# Reading a nanobody interface on a RimJ/RimL acetyltransferase

The surface this nanobody covers spans helices, strands and loops, with hydrophobic side chains lying among acidic and basic ones. It belongs to a RimJ/RimL family protein N-acetyltransferase from Nonomuraea.

Target sequence: MSTRRLELRPAGLSDLGVLVQHWNDPQVRRYLFDDREVSPKLAETLLRDSEADFARHGYGLWKVVKDDVLIGVCGLRRRGEERVEILYSLDPGHWGAGLAAEAAEAVLGAGRRARLTEVLIETDDGNLASHRLADRLGAVFEGAADGRRRYTLTL

Starting nanobody: QVQLVESGGGLVQAGGSLRLSCAASGFTSRYPNMGWYRQAPGKEREFVAAILTVIGETYYADSVKGRFTISRDNAKNTVYLQMNSLKPEDTAVYYCAVNPDLFRFMRPSNFYWGQGTQVTVSS

Predicted complex (target, then binder):
Amino acid sequence: MSTRRLELRPAGLSDLGVLVQHWNDPQVRRYLFDDREVSPKLAETLLRDSEADFARHGYGLWKVVKDDVLIGVCGLRRRGEERVEILYSLDPGHWGAGLAAEAAEAVLGAGRRARLTEVLIETDDGNLASHRLADRLGAVFEGAADGRRRYTLTL
Amino acid sequence: QVQLVESGGGLVQAGGSLRLSCAASGFTSRYPNMGWYRQAPGKEREFVAAILTVIGETYYADSVKGRFTISRDNAKNTVYLQMNSLKPEDTAVYYCAVNPDLFRFMRPSNFYWGQGTQVTVSS
């Protein structure tokens, strides 16, 4: 998928090393992984799950590429049997330029093509940038519990 | 339907040990992560330990690291929490959970919880 500034391509096992580094950036893992270190085995599991999702559903985790550099991930994944969540993370040097919204819009388009009717956005209470992104995407606040906020976005 | 049954709670003196068990059934998930969480009176439920079933990796809250050990018996679909060197601050209701989220599992956002087992540590 292409946007004005970004290329989004399915993330795969060939991206493992770069994604381990990206996901272990302290500012990235703080909210995406509850400040937990991301092992290569965990990253491999996430990528294998994403490959299976692409084969089964036509969605998964896309690497976000700007100027031929992987700057993050944006994607859709299943939560339990009934829900699909949108996820995103960018390297901190690329924050504040609307790139997360640009990537998210493209990924939501892929969700519509896969016939999804809604997606979940879940974010930490302290992640104000993600709250603003949820609002910008037109998501409806669903509730808060256990230090997290949930939104539903109709596609 | 997923069902989780905790056992092994009780009253123990400070410095003592307890072993909690959580038997799980009804899974349809291919890689259920399992964990332990606890809630003391007047506090929010907090993460204690988790095990990522497929890769066998374990994670611990800083407050229990070195004292608690999570393990799993895949044949019995049972997770254990060995609690050593118990402190009065460990007094809480301990909950087992299945957490389908490989990204964020240290804060409770799970679909499936047990009913809890009381652990009381006397001074």

All structures and binding outcomes here are a model's predictions; nothing is measured experimentally. Numbering is sequential along each chain, without an antibody scheme. Each round mutates the parent sequence, the best design so far, and is compared with it. Mutated residues are the binder's, and the partners they contact are the target's.

## 1. What do Met106Phe and Asn110Tyr do?

In CDR3, Met106 lies against Asp34 and Arg36 and hydrogen-bonds to Asp34 through its backbone; Asn110 has no steady partner. Computed binding goes down, and the parent sequence stays. Phe106 keeps only Arg36, Tyr110 finds no partner, and other CDR3 contacts disappear, suggesting that the loop seats less well.

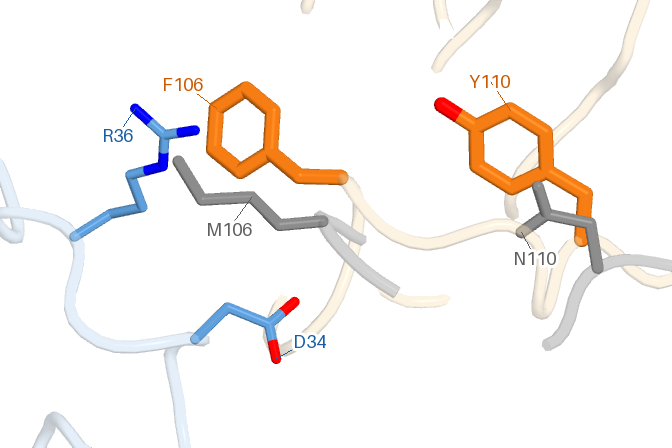
Met106Phe and Asn110Tyr with target Asp34 and Arg36, showing old side chains in gray, new ones in orange and target residues in blue. Throughout, dashed lines are the polar contacts of just the one model drawn; the text counts only contacts that most of the models share.

## 2. How do Leu52Ile, Asp101Thr and Met106Phe fare?

Leu52 in CDR2 touches Leu42. Asp101 in CDR3 pairs with Arg77 but sits near Glu85 and Glu122, while Met106 holds Asp34 and Arg36. The design ranks higher and becomes the parent sequence. Ile52 and, this time, Phe106 preserve the old contacts. Thr101 only grazes Arg79, so relief of acid-to-acid repulsion may outweigh the lost salt bridge, though no mutation is isolated.

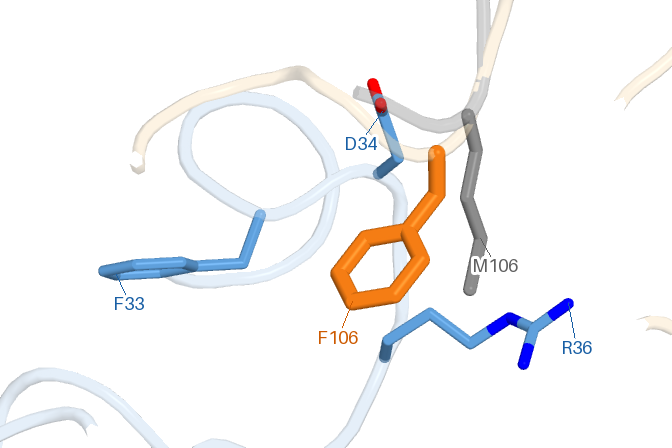
Met106Phe with target Phe33, Asp34 and Arg36.

## 3. What follows from Phe27Pro, Arg30Lys and Phe103Glu?

In CDR1, Phe27 brushes Glu81 and Arg30 brushes Asp49. Phe103 in CDR3 nestles among Leu32, Phe33, Leu46 and Leu87. The variant is predicted to bind far more weakly and is dropped. Pro27 meets Glu81, and Lys30 approaches the like-charged Arg78. Glu103 pairs with Arg77 but loses Leu46 and Leu87 and neighbors Glu85. Placing a charge in this greasy pocket is probably costly.

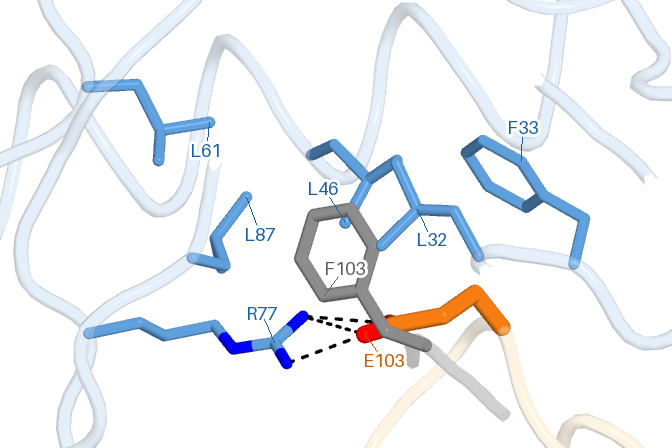
Phe103Glu with target Leu32, Phe33, Leu46, Arg77 and Leu87.

## 4. What about Phe105Ala with Asn110Tyr?

In CDR3, Phe105 bonds to Asp34 through its backbone, and Asn110 skims Arg79 and Arg150. Computed binding goes up, and both mutations carry forward. Ala105 keeps the backbone bond, which needs no ring. Tyr110 now rests against Arg79, Arg83 and Arg150, with backbone bonds to Arg79 and Glu122. Aromatic rings suit arginine's flat end, but round 1 suggests that this fit depends on the surrounding sequence.

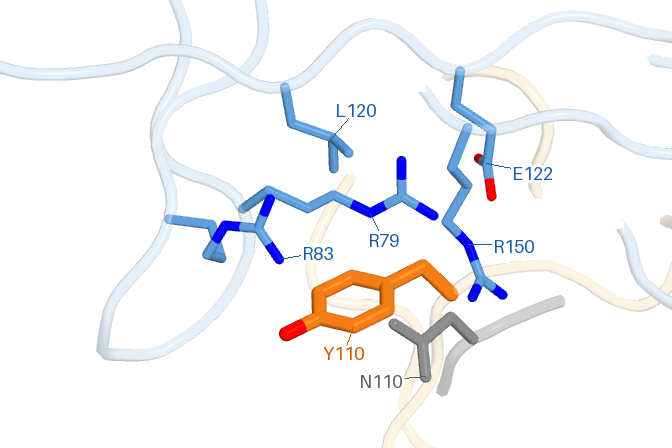
Asn110Tyr with target Arg79, Arg83, Glu122 and Arg150.

## 5. Where do Glu57Ala and Tyr112Pro lead?

Glu57 in CDR2 hydrogen-bonds to Ser39. Tyr112 in CDR3 covers Gly80 and bonds to Glu81's backbone. By the model, this design is much less likely to bind, so it is discarded. Both hydrogen bonds vanish: Ala57 scarcely reaches Thr45, and Pro112 has no lasting contact. Proline may also distort the loop's base.

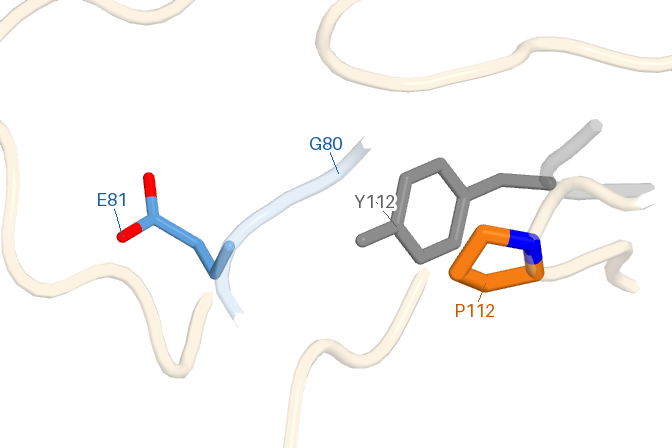
Tyr112Pro with target Gly80 and Glu81.

## 6. What comes of Tyr31Ser, Tyr59His and Phe111Met?

Tyr31 in CDR1 hydrogen-bonds to Glu81; Tyr59 in CDR2 grazes Leu42, and Phe111 in CDR3 grazes Arg79. The trio ranks higher and is adopted. Ser31 bonds to Asp49 instead, and the binder's Arg30 gains Ala52, while His59 and Met111 touch little or nothing. The smaller serine may let CDR1 settle against the target's helix.

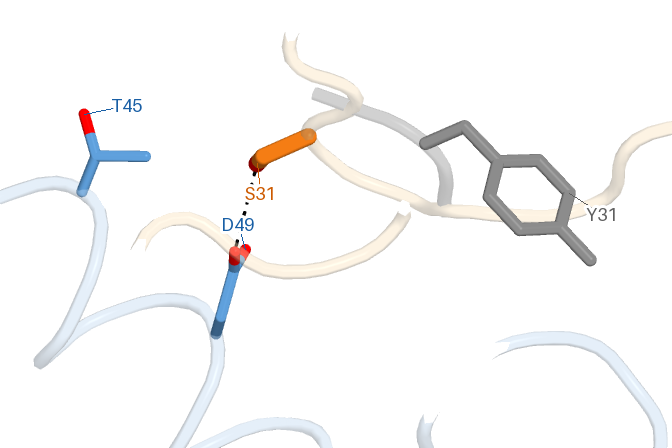
Tyr31Ser with target Thr45 and Asp49, the old binder overlaid on the new pose.

## 7. How does the model treat His59Asp, Phe103Leu and Arg107Lys?

His59 brushes Arg36 and Glu37, and Phe103 fills its pocket. Arg107 in CDR3 forms salt bridges with Asp34 and Asp124. Computed binding goes down sharply; the parent sequence stands. Asp59 pairs with Arg36, but Leu103 loses Arg77 and Lys107 loses both bridges. Either loss could contribute.

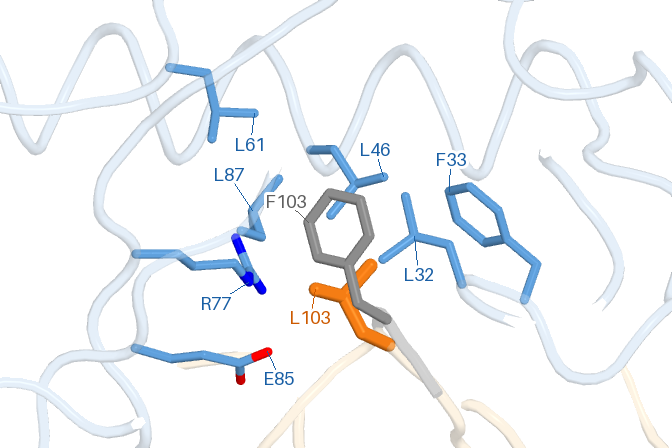
Phe103Leu with target Leu32, Phe33, Leu46, Arg77 and Leu87.

## 8. What happens with Arg30His, Phe103Ile and Tyr112Ile?

Arg30 pairs with Asp49 and touches Ala52, Phe103 occupies the pocket, and Tyr112 meets Gly80 and Glu81. The variant ranks far lower and is set aside. The model cannot place it reliably, so its contacts cannot be interpreted. Losing the aromatic rings is a plausible cause.

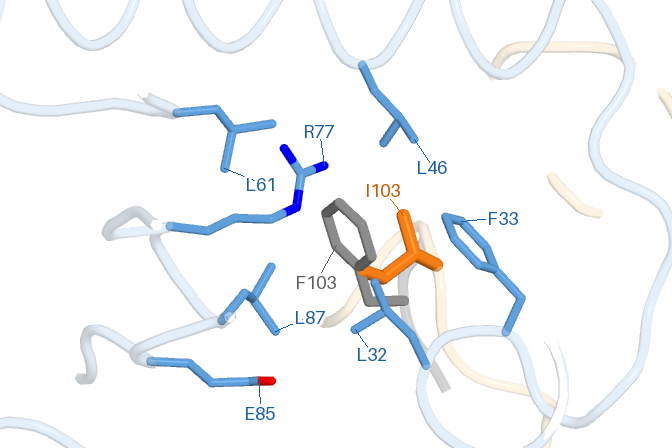
Phe103Ile with target Leu32, Phe33, Leu46 and Leu87.

## 9. What is the effect of Asn33Leu and His59Tyr?

Asn33 in CDR1 has no steady partner, and His59 only skims Arg36 and Glu37. This pair is predicted to bind more tightly and enters the parent sequence. Leu33 also lacks a partner, and the restored Tyr59 just brushes Arg36 and Leu42. The binder's Tyr110 gains packing against Arg150, but other contacts go, leaving the improvement largely unexplained.

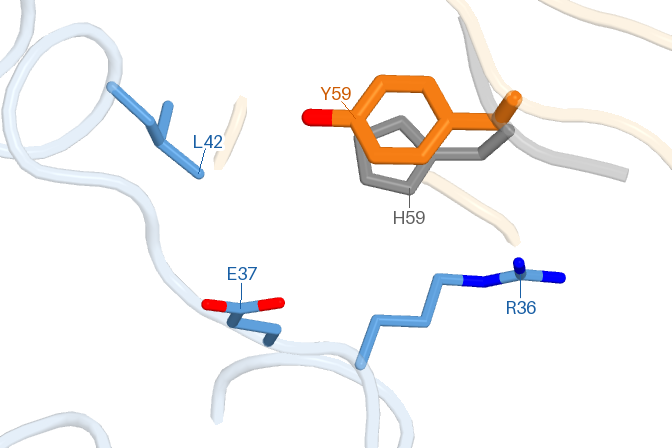
His59Tyr with target Arg36, Glu37 and Leu42.

## 10. What do Arg30Asp and Ser109Glu bring?

Arg30 bridges Asp49 and Asp53 near Arg56. Ser109 in CDR3 hydrogen-bonds to Asp146 and Arg150. Computed binding barely moves, and the parent sequence remains. Asp30 pairs with Arg56 but faces both aspartates; Glu109 pairs with Arg148 but nears Glu122 and Asp146. On these mixed patches, attraction and repulsion may cancel.

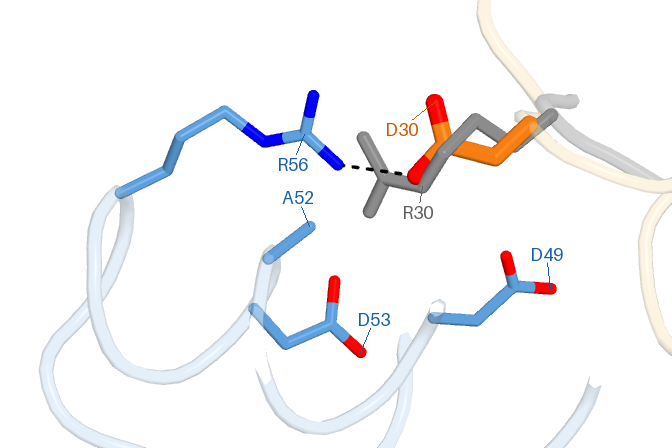
Arg30Asp with target Asp49, Ala52, Asp53 and Arg56.

## 11. And Pro108Gln with Ser109Glu?

Pro108 in CDR3 leans on Asp146, while Ser109 bonds to Asp146 and Arg150. The design ranks about level and is not adopted. Gln108 loses its contact, and Glu109 pairs with Arg150 amid the same acids. This stretch appears tolerant.

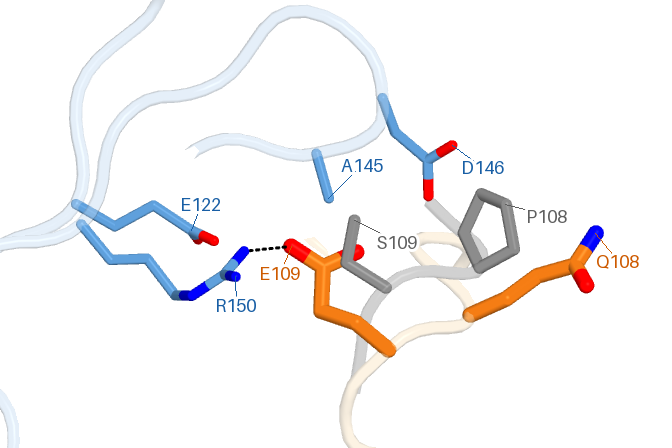
Pro108Gln and Ser109Glu with target Glu122, Asp146 and Arg150.

## 12. How do Ala105Asn and Tyr110Val perform?

Ala105 makes its backbone bond to Asp34. Tyr110 lies across Arg79, Leu120 and Arg150, hydrogen-bonding to the last. Much weaker binding is predicted, and neither mutation is kept. Asn105 loses the bond, and Val110 has no steady contact, probably being too short to reach.

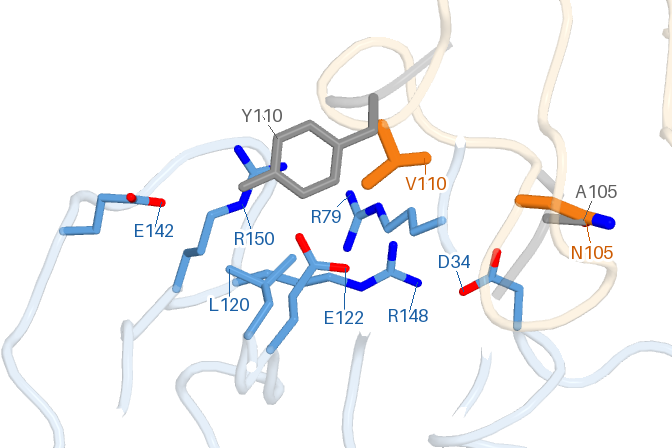
Ala105Asn and Tyr110Val with target Asp34, Arg79, Leu120 and Arg150.

## 13. What results from Arg30His and Tyr110Arg?

Arg30 bridges Asp49 and Asp53, and Tyr110 spans Arg79, Leu120 and Arg150. By the model, binding is about as likely as before, so the parent sequence holds. His30 hydrogen-bonds to Asp53, and its tolerance here points suspicion in round 8 toward the isoleucines. Arg110 still reaches Arg79 and pairs with Glu122, perhaps offsetting nearby positive charges.

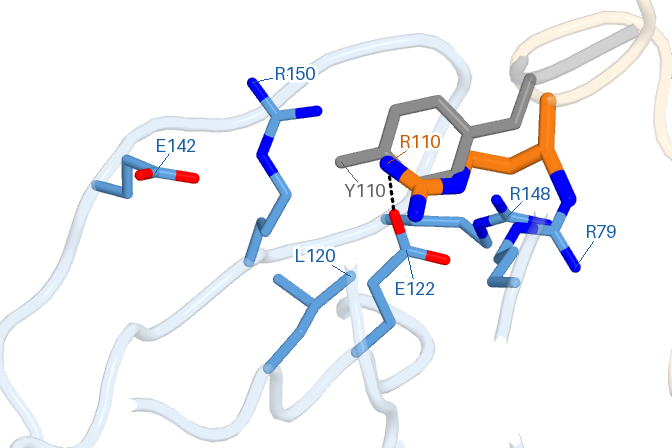
Tyr110Arg with target Arg79, Glu122, Arg148 and Arg150.

## 14. How do Val54Tyr and Arg107Asp play out?

Val54 in CDR2 grazes Thr45, and Arg107 bridges Asp34 and Asp124 beside Arg148. Computed binding goes down steeply, and the pair is rejected. Tyr54 finds no partner. Asp107 pairs with Arg148 but gives up both aspartates and approaches Glu122, probably a poor exchange.

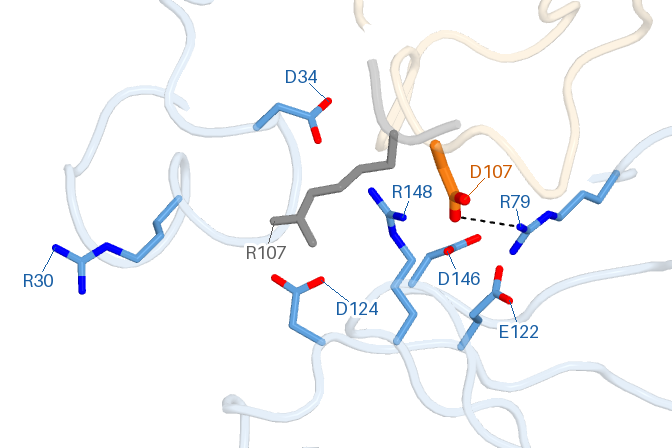
Arg107Asp with target Asp34, Glu122, Asp124 and Arg148.

## 15. What do we get from Pro100Val and Ser109Asn?

Pro100 in CDR3 rests on Gly80, and Ser109 bonds to Asp146 and Arg150. The ranking is essentially unchanged, as is the parent sequence. Val100 skims Arg77 and Gly80, while Asn109 bonds to Glu122 and Arg148. Polar residues at 109 seem to find alternative partners readily.

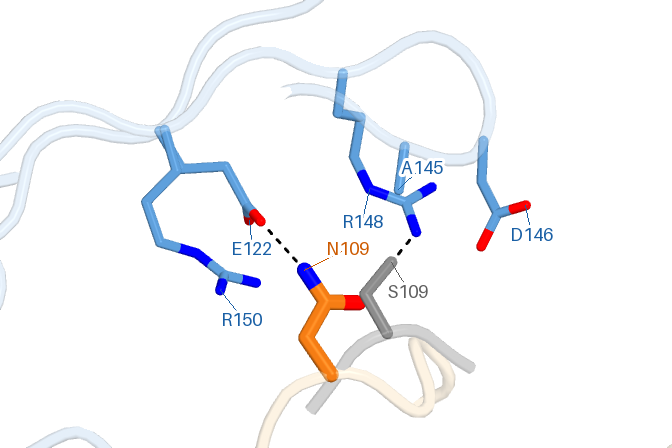
Ser109Asn with target Glu122, Asp146, Arg148 and Arg150.

## 16. What becomes of Leu102Gly, Arg104Tyr and Arg107Lys?

In CDR3, Leu102 contacts Leu42 and Leu46. Arg104 bridges Glu85 and Glu122 and shares a backbone bond with Leu32, while Arg107 pairs with Asp34 and Asp124. The variant ranks far lower and is dropped. Gly102 barely reaches the target, and Tyr104 abandons its old partners for Leu42. Lys107 keeps both bridges this time, so the damage more likely comes from 102 and 104.

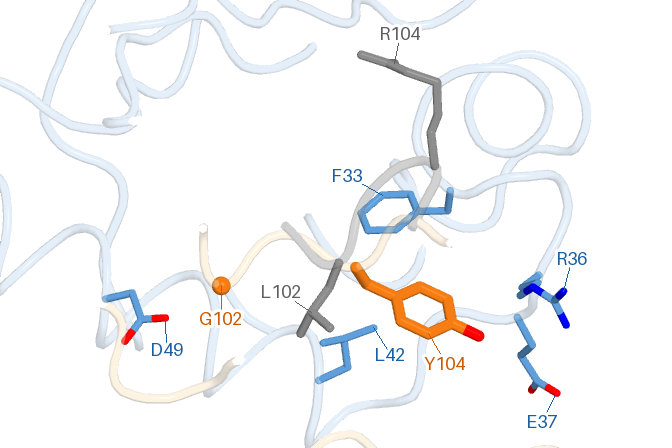
Leu102Gly and Arg104Tyr with target Phe33, Arg36, Leu42 and Asp49, the old binder overlaid on the new pose.

## What does this target want from a binder?

The best design comes from round 9 and ranks far higher than the start, with a confidently predicted interface. It carries Tyr31Ser, Asn33Leu, Leu52Ile, Asp101Thr, Phe105Ala, Met106Phe, Asn110Tyr and Phe111Met.

Final nanobody: QVQLVESGGGLVQAGGSLRLSCAASGFTSRSPLMGWYRQAPGKEREFVAAIITVIGETYYADSVKGRFTISRDNAKNTVYLQMNSLKPEDTAVYYCAVNPTLFRAFRPSYMYWGQGTQVTVSS

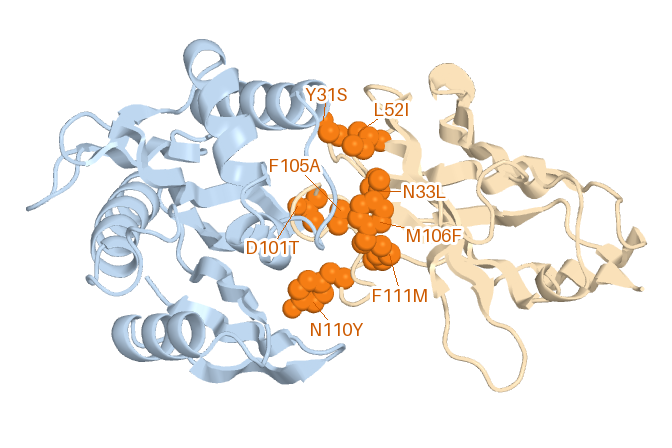
The final complex, with the target pale blue, the binder pale orange and side chains that differ from the start as orange spheres.

Although mutations always come in groups, the predictions favor an interface carried by CDR3. Its hydrophobic core is Leu102, against target Leu42 and Leu46, and Phe103, in the pocket lined by target Trp23, Leu32, Phe33, Leu46, Leu61 and Leu87. Positive side chains suit binder positions 104, facing Glu85 and Glu122, and 107, facing Asp34 and Asp124. The backbone at 105 and 106 should reach target Asp34.

Around that core, the predictions favor neutral threonine at 101, serine at 31 and a long side chain such as tyrosine at 110, with Glu57 and Tyr112 retained. Binder positions 30, 108 and 109 appear more forgiving. Avoid replacing the ring at 103, stripping the charge from 104, reversing it at 107 or shortening 110: a salt bridge gained on this mixed surface often brings a repulsion with it.